# Antibody Fv design against the ubiquitin-like domain of 7SL RNA2

The target was the ubiquitin-like domain of the Arabidopsis thaliana ubiquitin domain-containing protein 7SL RNA2.

Target sequence: FTVHVKPYQEDTKMIQVEVNADDNVEELRKELVKMQERGELNLPHEAFHLVSSELPLIETKSFKWNRVADGDTIELIREK

The site centered on an exposed loop with both hydrophobic and acidic side chains, flanked by strand residues and a helical tryptophan. All structures and binding effects described here were computed, and none was measured.

Starting Fv: VH: QVQLVQSGAEVKKPGSSVKVSCKASGGSISEVPVGWVRQAPGQGLEWMGVILPAINYDDYPQRFQGRVTITADESTATAYMELRSLRSDDTAVYYCARTSPELRRPAGYAYWGQGTLVTVSS VL: DIQMTQSPSSLSASVGDRVTITCRASDMDKRSFNWYQHKPGEAPKLLIYSASNLHTGVPSRFSGSGSGTDFTLTINNLQPEDFATYYCQQVYKRRVSFGGGTKVEIK

Predicted structure:
Amino acid sequence: FTVHVKPYQEDTKMIQVEVNADDNVEELRKELVKMQERGELNLPHEAFHLVSSELPLIETKSFKWNRVADGDTIELIREK
Amino acid sequence: QVQLVQSGAEVKKPGSSVKVSCKASGGSISEVPVGWVRQAPGQGLEWMGVILPAINYDDYPQRFQGRVTITADESTATAYMELRSLRSDDTAVYYCARTSPELRRPAGYAYWGQGTLVTVSS
Amino acid sequence: DIQMTQSPSSLSASVGDRVTITCRASDMDKRSFNWYQHKPGEAPKLLIYSASNLHTGVPSRFSGSGSGTDFTLTINNLQPEDFATYYCQQVYKRRVSFGGGTKVEIK
């Protein structure tokens, strides 16, 4: 299914990423890093959480476990 | 079937600190948010903050920034809320609360501790 | 922090009545809007999550709805055990706010 990743900067366009519900959320982080290496996006220099539905995601758990659904938005929020 | 058991009532002087504990007896506290809510006499419910220990995430409302620290000890399945620089209007019953694993919501608090009365008086 | 207006602050009702409690949120996000029941000497109890979903074990005489920034809790066929204070709650940008509460008293 598809998730929409909102880049760190508020005024930028969302990025669609295809994910498998049974994959751990850390796979999305890996893909975002690869996309940055290809010049397709810029990630924060700071450590950040992936956040969906107002809840930080546990990346060692699947998208299904985290209750992420098709079409959901994932935001990047800096760690304190 | 998670049970949250809080530490006992406390009487404190203005200017001191209090640390309330919240032990989960039916499982881990690591992967589900634990929030803290208080109620002063004659007042409504007031949210104080949240912790999600598995990812070292905590957050607090602006009015408590700098005064509240929420922590967790995963080995004892215990969360803590410390409120510093106590004032008389901090007299309240303090609750810990958490979502159910099925709901996995930021603040749909399905499980609550029994409450801890903190009285701040000179 | 989000400010919410809950009304009425109190009401008197008889067993069997239908009562309606409203909250106006400062933001329109329905996904993280919840309702709680709170009785003296007890911890709060989750009734409704995500504006309209009954939590496990909550009687079907309770219902919730929301449109725009207006959210409503309805209790049909009020029972003696329903006399309590009710609170709405919203989560916005990962921070939580409660309404001021509505005390439902026996007439």

Numbering is sequential along each chain. Binder residues are marked VH or VL, and the others belong to the target. Initially, VH covered target His49, Pro56, Ile58 and Trp65, while VL gathered around Glu54. Each design was built on and compared with the reference, the best sequence up to that point.

## Design 1

Replacing VH Glu31 to Tyr, VH Tyr57 to Leu and VH Asp58 to Trp together was computed to be unfavorable. VH Glu31 in CDR-H1 had lain against Ile58 and Trp65 and formed a salt bridge with Lys61. In CDR-H2, VH Tyr57 had covered His49 and Pro56, and VH Asp58 had grazed Lys80. The variant could not be placed reliably. Removing acids near target lysines may have mattered, but no replacement was isolated.

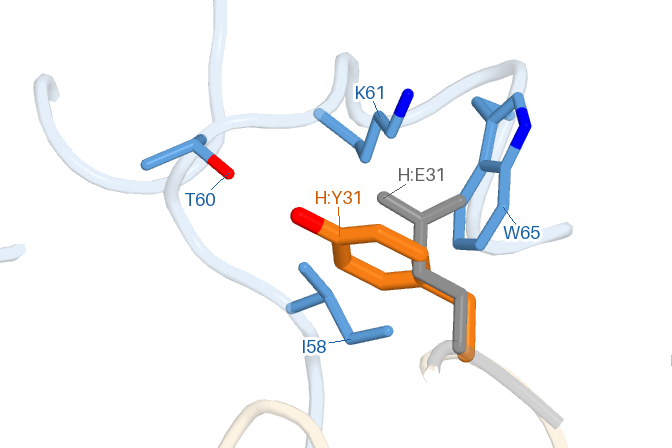
VH Glu31 to Tyr, overlaid on the earlier pose, with the old side chain in gray, the new in orange and target Ile58, Thr60, Lys61 and Trp65 in blue. These views use one predicted model apiece and draw its polar contacts as dashes; some don't hold up in repeat predictions, and the text doesn't count them.

## Design 2

With VH Pro101 to Arg, VH Arg104 to Leu and VH Arg105 to Ala, all in CDR-H3, the Fv was expected to be a stronger binder, and it became the reference. VH Pro101 had made no lasting contact, whereas the arginine rested on Trp65 and hydrogen-bonded to its backbone. VH Arg104 gave up packing on Leu55 and Trp65 and hydrogen bonds to Asn66 and the Pro56 backbone; the leucine only brushed Arg67. VH position 105 stayed marginal, and VH Glu102 lost its backbone bond to Arg67.

The new Trp65 contact or reduced positive charge near Arg67 may have outweighed these losses, though the credit cannot be divided.

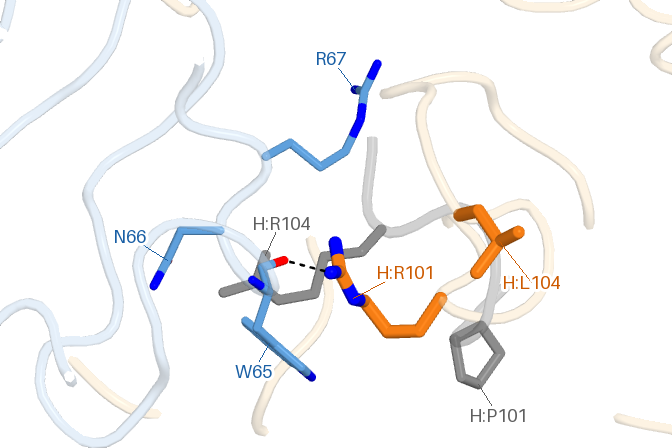
VH Arg104 to Leu and VH Pro101 to Arg near target Trp65, Asn66 and Arg67, with the old binder overlaid on the new pose.

## Design 3

VH Ile55 to Trp was predicted to destabilize the complex severely. The CDR-H2 isoleucine had fitted against His49 and Pro56, and with tryptophan no dependable binding mode emerged. The indole was probably too large for this spot.

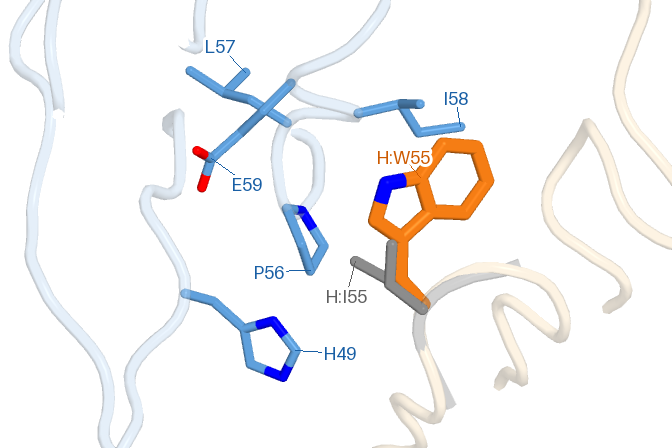
VH Ile55 to Trp, overlaid on the earlier pose, beside target His49, Pro56, Leu57, Ile58 and Glu59.

## Design 4

VH Ala54 to Trp underperformed in silico. The CDR-H2 alanine had scarcely reached Ile58, while tryptophan packed against Leu55, Pro56 and Ile58 and hydrogen-bonded to the Pro56 backbone. However, the pose moved. VL Arg94 gained a salt bridge to Glu54, but VH Leu52 left Ile58, VH Tyr57 left Pro56, and VH Arg101 lost its bond to Trp65. The ring apparently won its contacts at its neighbors' expense.

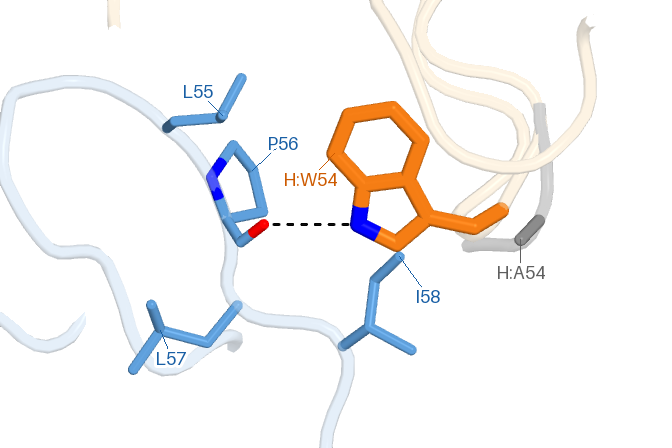
VH Ala54 to Trp beside target Leu55, Pro56, Leu57 and Ile58.

## Design 5

VH Leu52 to Gly was expected to hurt greatly. This CDR-H2 leucine had packed against Ile58, and without it the Fv had no credible placement. Glycine likely left a hydrophobic gap and may also have loosened the loop.

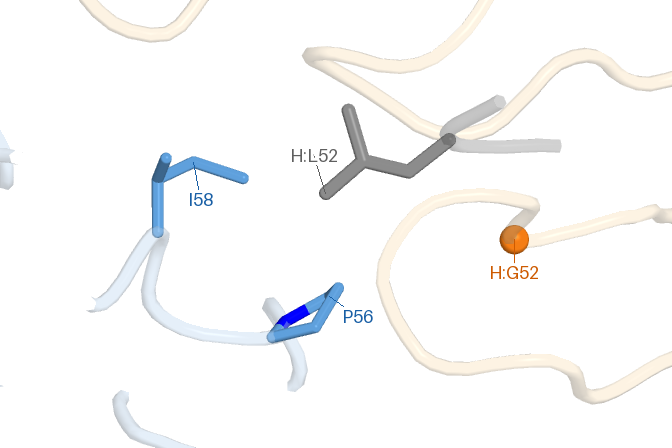
VH Leu52 to Gly near target Pro56 and Ile58.

## Design 6

VL Arg31 to Ala gave what was expected to be a much weaker binder. The CDR-L1 arginine had formed a salt bridge with Asp72, and the alanine variant's position on the target was uncertain. A long, positive side chain seems to suit this acidic edge of the site.

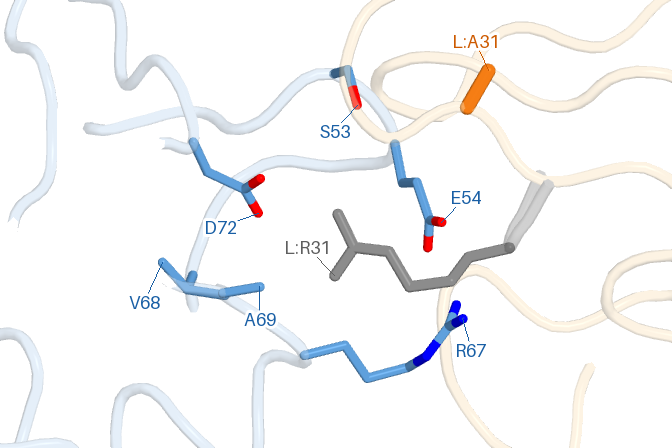
VL Arg31 to Ala, overlaid on the earlier pose, near target Ser53, Glu54, Arg67 and Asp72.

## Design 7

The combination of VH Leu52 to Gly, VH Arg101 to Lys and VL Ser32 to Gly was computed to be highly unfavorable. The original residues had, respectively, packed on Ile58, engaged Trp65 and lightly touched Glu54. No trustworthy pose remained. Since VH Leu52 to Gly had done similar damage alone, the result says little about the other replacements.

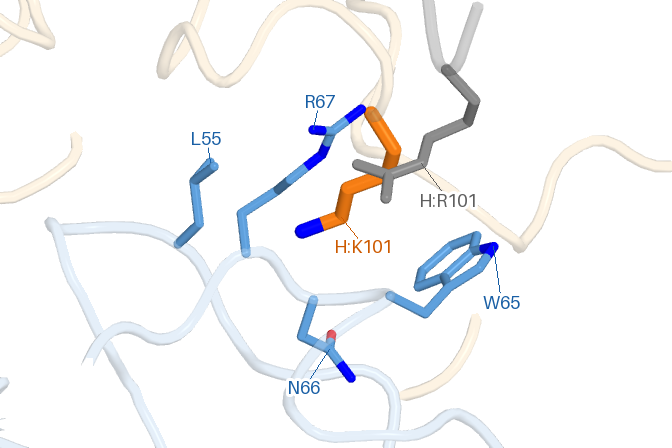
VH Arg101 to Lys near target Leu55, Trp65, Asn66 and Arg67.

## Design 8

VH Pro33 to Leu was predicted to stabilize the complex and was carried forward in the new reference. Both residues packed against Leu55 from CDR-H1, so the contacts alone do not explain the gain. Leucine may have filled the space more closely or relaxed the backbone constraint imposed by proline.

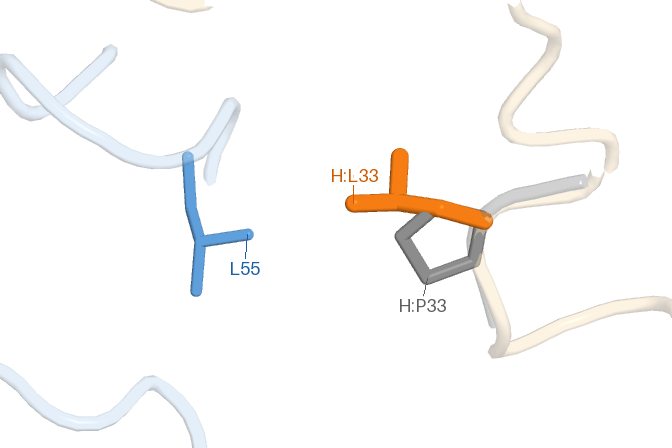
VH Pro33 to Leu beside target Leu55.

## Design 9

VL Arg94 to Ile was expected to hurt. From CDR-L3, the arginine had lain along Val51, Glu54 and Leu55, hydrogen-bonded to the Ser52 and Ser53 backbones, and formed a salt bridge with Glu75. Isoleucine reached only Pro56. VL Arg31 also lost Asp72, although VL Lys30 took over that salt bridge and met Glu54, and VH Tyr57 gained Val51. A short hydrocarbon apparently could not supply arginine's mix of reach, charge and hydrogen bonding.

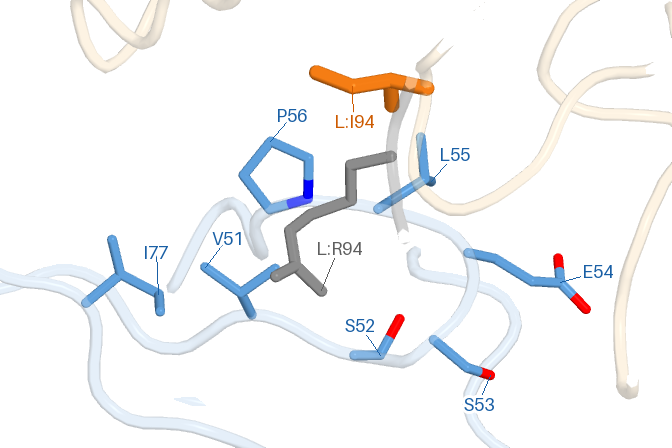
VL Arg94 to Ile beside target Val51 through Pro56 and Ile77.

## Design 10

In silico, VL Asp29 to Ile underperformed the reference. Neither residue held a steady target contact from CDR-L1. VH Leu33 gained packing on Pro56, but the salt bridge from VL Arg31 to Asp72 disappeared. The effect was probably indirect, perhaps through a change in the loop's shape.

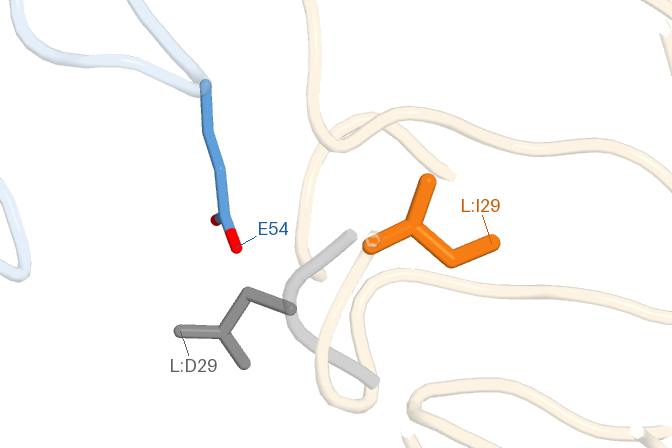
VL Asp29 to Ile with target Glu54.

## Design 11

Together, VH Glu102 to Asp, VH Gly108 to Ala and VL Tyr92 to Arg were computed to be roughly neutral, and the reference was kept. VH position 102 still only skimmed Arg67, VH position 108 made no steady contact, and VL position 92 traded a faint touch on Ser53 for one on Glu54.

VH Pro106 gained packing on Glu54 and VL Arg94 a salt bridge to it, while the bridges from VH Asp58 to Lys80 and VL Arg31 to Asp72 were lost. These shifts may have cancelled out.

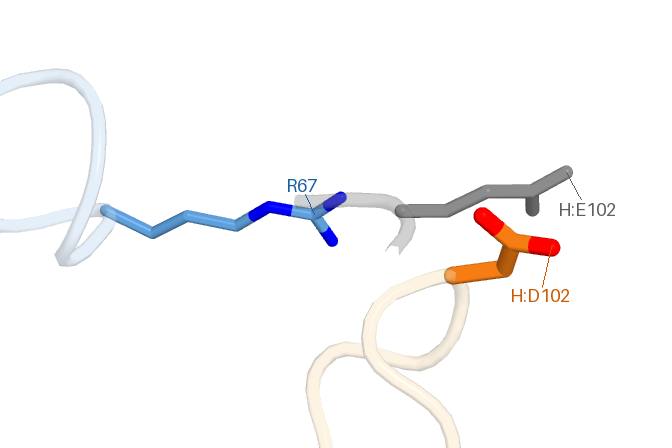
VH Glu102 to Asp near target Arg67.

## Design 12

VH Leu52 to Phe was expected to yield a weaker binder. Both side chains packed on Pro56 and Ile58, so the contacts offer no explanation. Taken with the glycine result, this suggests that the position needs hydrophobic bulk and that leucine's shape fits better than a flat ring.

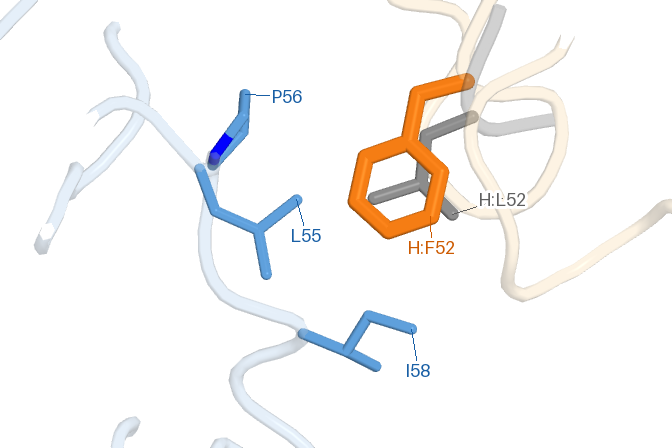
VH Leu52 to Phe beside target Leu55, Pro56 and Ile58.

## Design 13

VL Arg94 to Met was predicted to destabilize the complex sharply. Methionine packed on Leu55 and Pro56 but lost arginine's contacts with Val51, Ser52, Ser53, Glu54 and Glu75. VL Lys93 picked up the Glu75 salt bridge, while VL Arg31 again let go of Asp72. As with isoleucine, hydrophobic packing seemed a poor substitute for the polar network, though the contacts leave unclear why methionine fared worse.

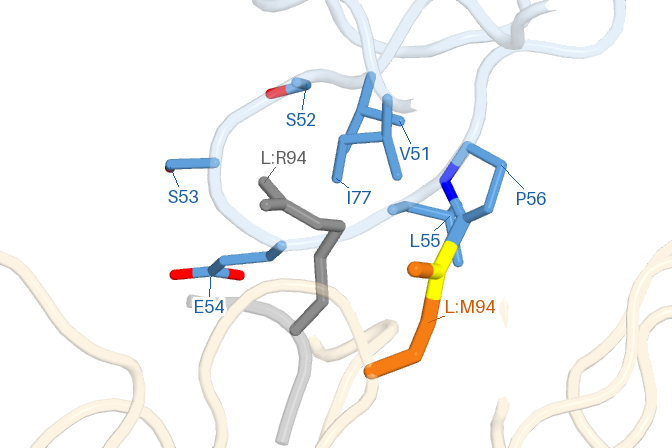
VL Arg94 to Met beside target Val51 through Pro56 and Ile77.

## Design 14

VH Leu104 to Glu outperformed the reference in silico and replaced it. Like leucine, glutamate only grazed Arg67, with no salt bridge. Elsewhere, VH Leu33 gained packing on Pro56 and VL Ser32 a backbone hydrogen bond to Glu54. An acid may suit the positive surroundings of Arg67, which would also fit the earlier gain when VH Arg104 was among the residues replaced.

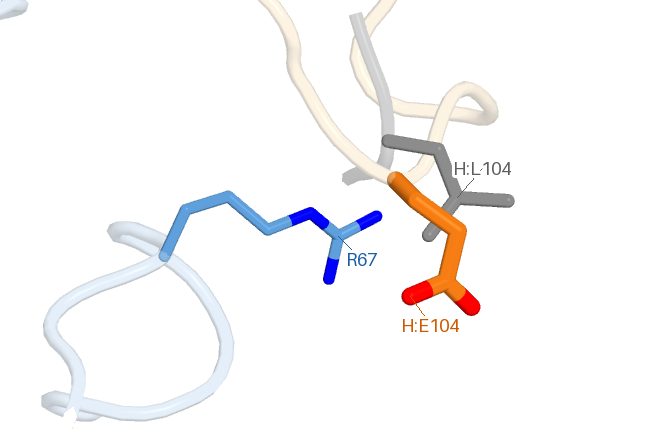
VH Leu104 to Glu near target Arg67.

## Design 15

Combining VH Arg101 to Leu, VL Arg31 to Asn and VL Arg94 to Gly was expected to hurt badly. VH Leu101 kept the Trp65 packing but lost the backbone bond to Arg67 seen in the reference. VL Asn31 gave up Asp72 and just brushed Glu54. VL Gly94 reduced broad contact with the stretch from Val51 to Pro56 to a backbone bond with Glu54.

The pose shifted, bringing VL Lys30 to Asp72, VL Tyr92 to Ser53 and VL Lys93 to Val51. VH Asp58 lost Lys80, VL Ser32 lost its bond to Glu54, and VL Asp29 moved away from that like charge. Both VL arginines had been sensitive to single replacements, so their loss plausibly contributed.

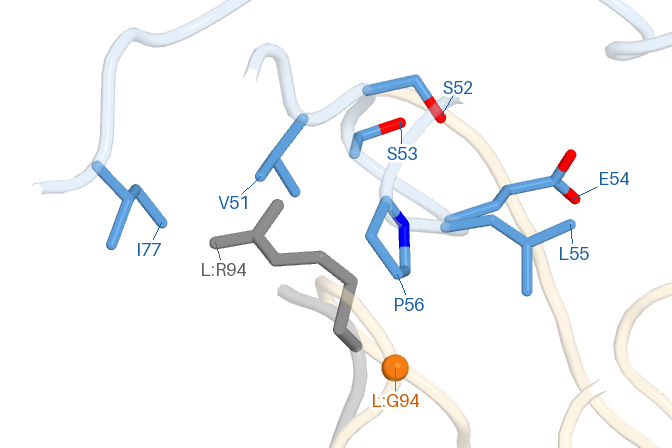
VL Arg94 to Gly beside target Val51 through Pro56 and Ile77.

## The best design and what the target wants

Design 14 was the best overall, carrying VH Leu33, Arg101, Glu104 and Ala105. It had a confidently modelled interface and was expected to be a far stronger binder than the starting Fv.

Final Fv: VH: QVQLVQSGAEVKKPGSSVKVSCKASGGSISEVLVGWVRQAPGQGLEWMGVILPAINYDDYPQRFQGRVTITADESTATAYMELRSLRSDDTAVYYCARTSRELEAPAGYAYWGQGTLVTVSS VL: DIQMTQSPSSLSASVGDRVTITCRASDMDKRSFNWYQHKPGEAPKLLIYSASNLHTGVPSRFSGSGSGTDFTLTINNLQPEDFATYYCQQVYKRRVSFGGGTKVEIK

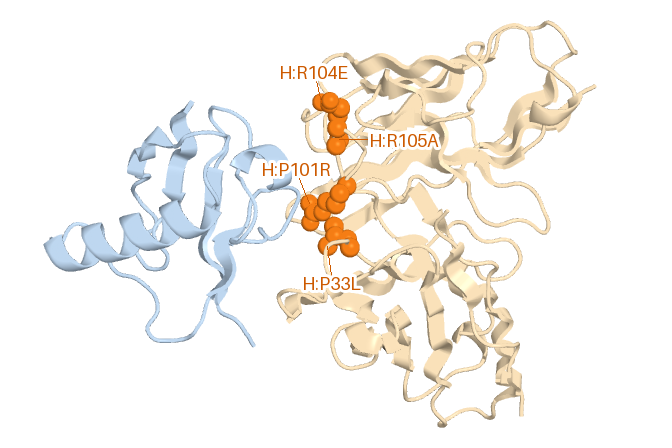
The final complex, with the target in pale blue, the binder in pale orange and side chains that differ from the start as orange spheres.

The predictions favored medium-sized aliphatic residues over target Leu55, Pro56 and Ile58, supplied by VH Leu33, Leu52 and Ile55, with VH Tyr57 alongside on His49 and Pro56. On the acidic side they favored arginines, with VL Arg94 running along Val51 to Pro56 and VL Arg31 pairing with Asp72. Near Trp65 and Arg67, they supported VH Arg101 for packing and an acid at VH position 104. VH Glu31 and Asp58 paired with Lys61 and Lys80, although neither they nor VH Arg101 were tested alone.

The predictions argued against large rings at VH positions 52, 54 and 55, glycine at VH position 52, and uncharged replacements for VL Arg31 or Arg94. They also favored keeping VL Asp29 over isoleucine, even though it ended up near the like charge of target Glu54.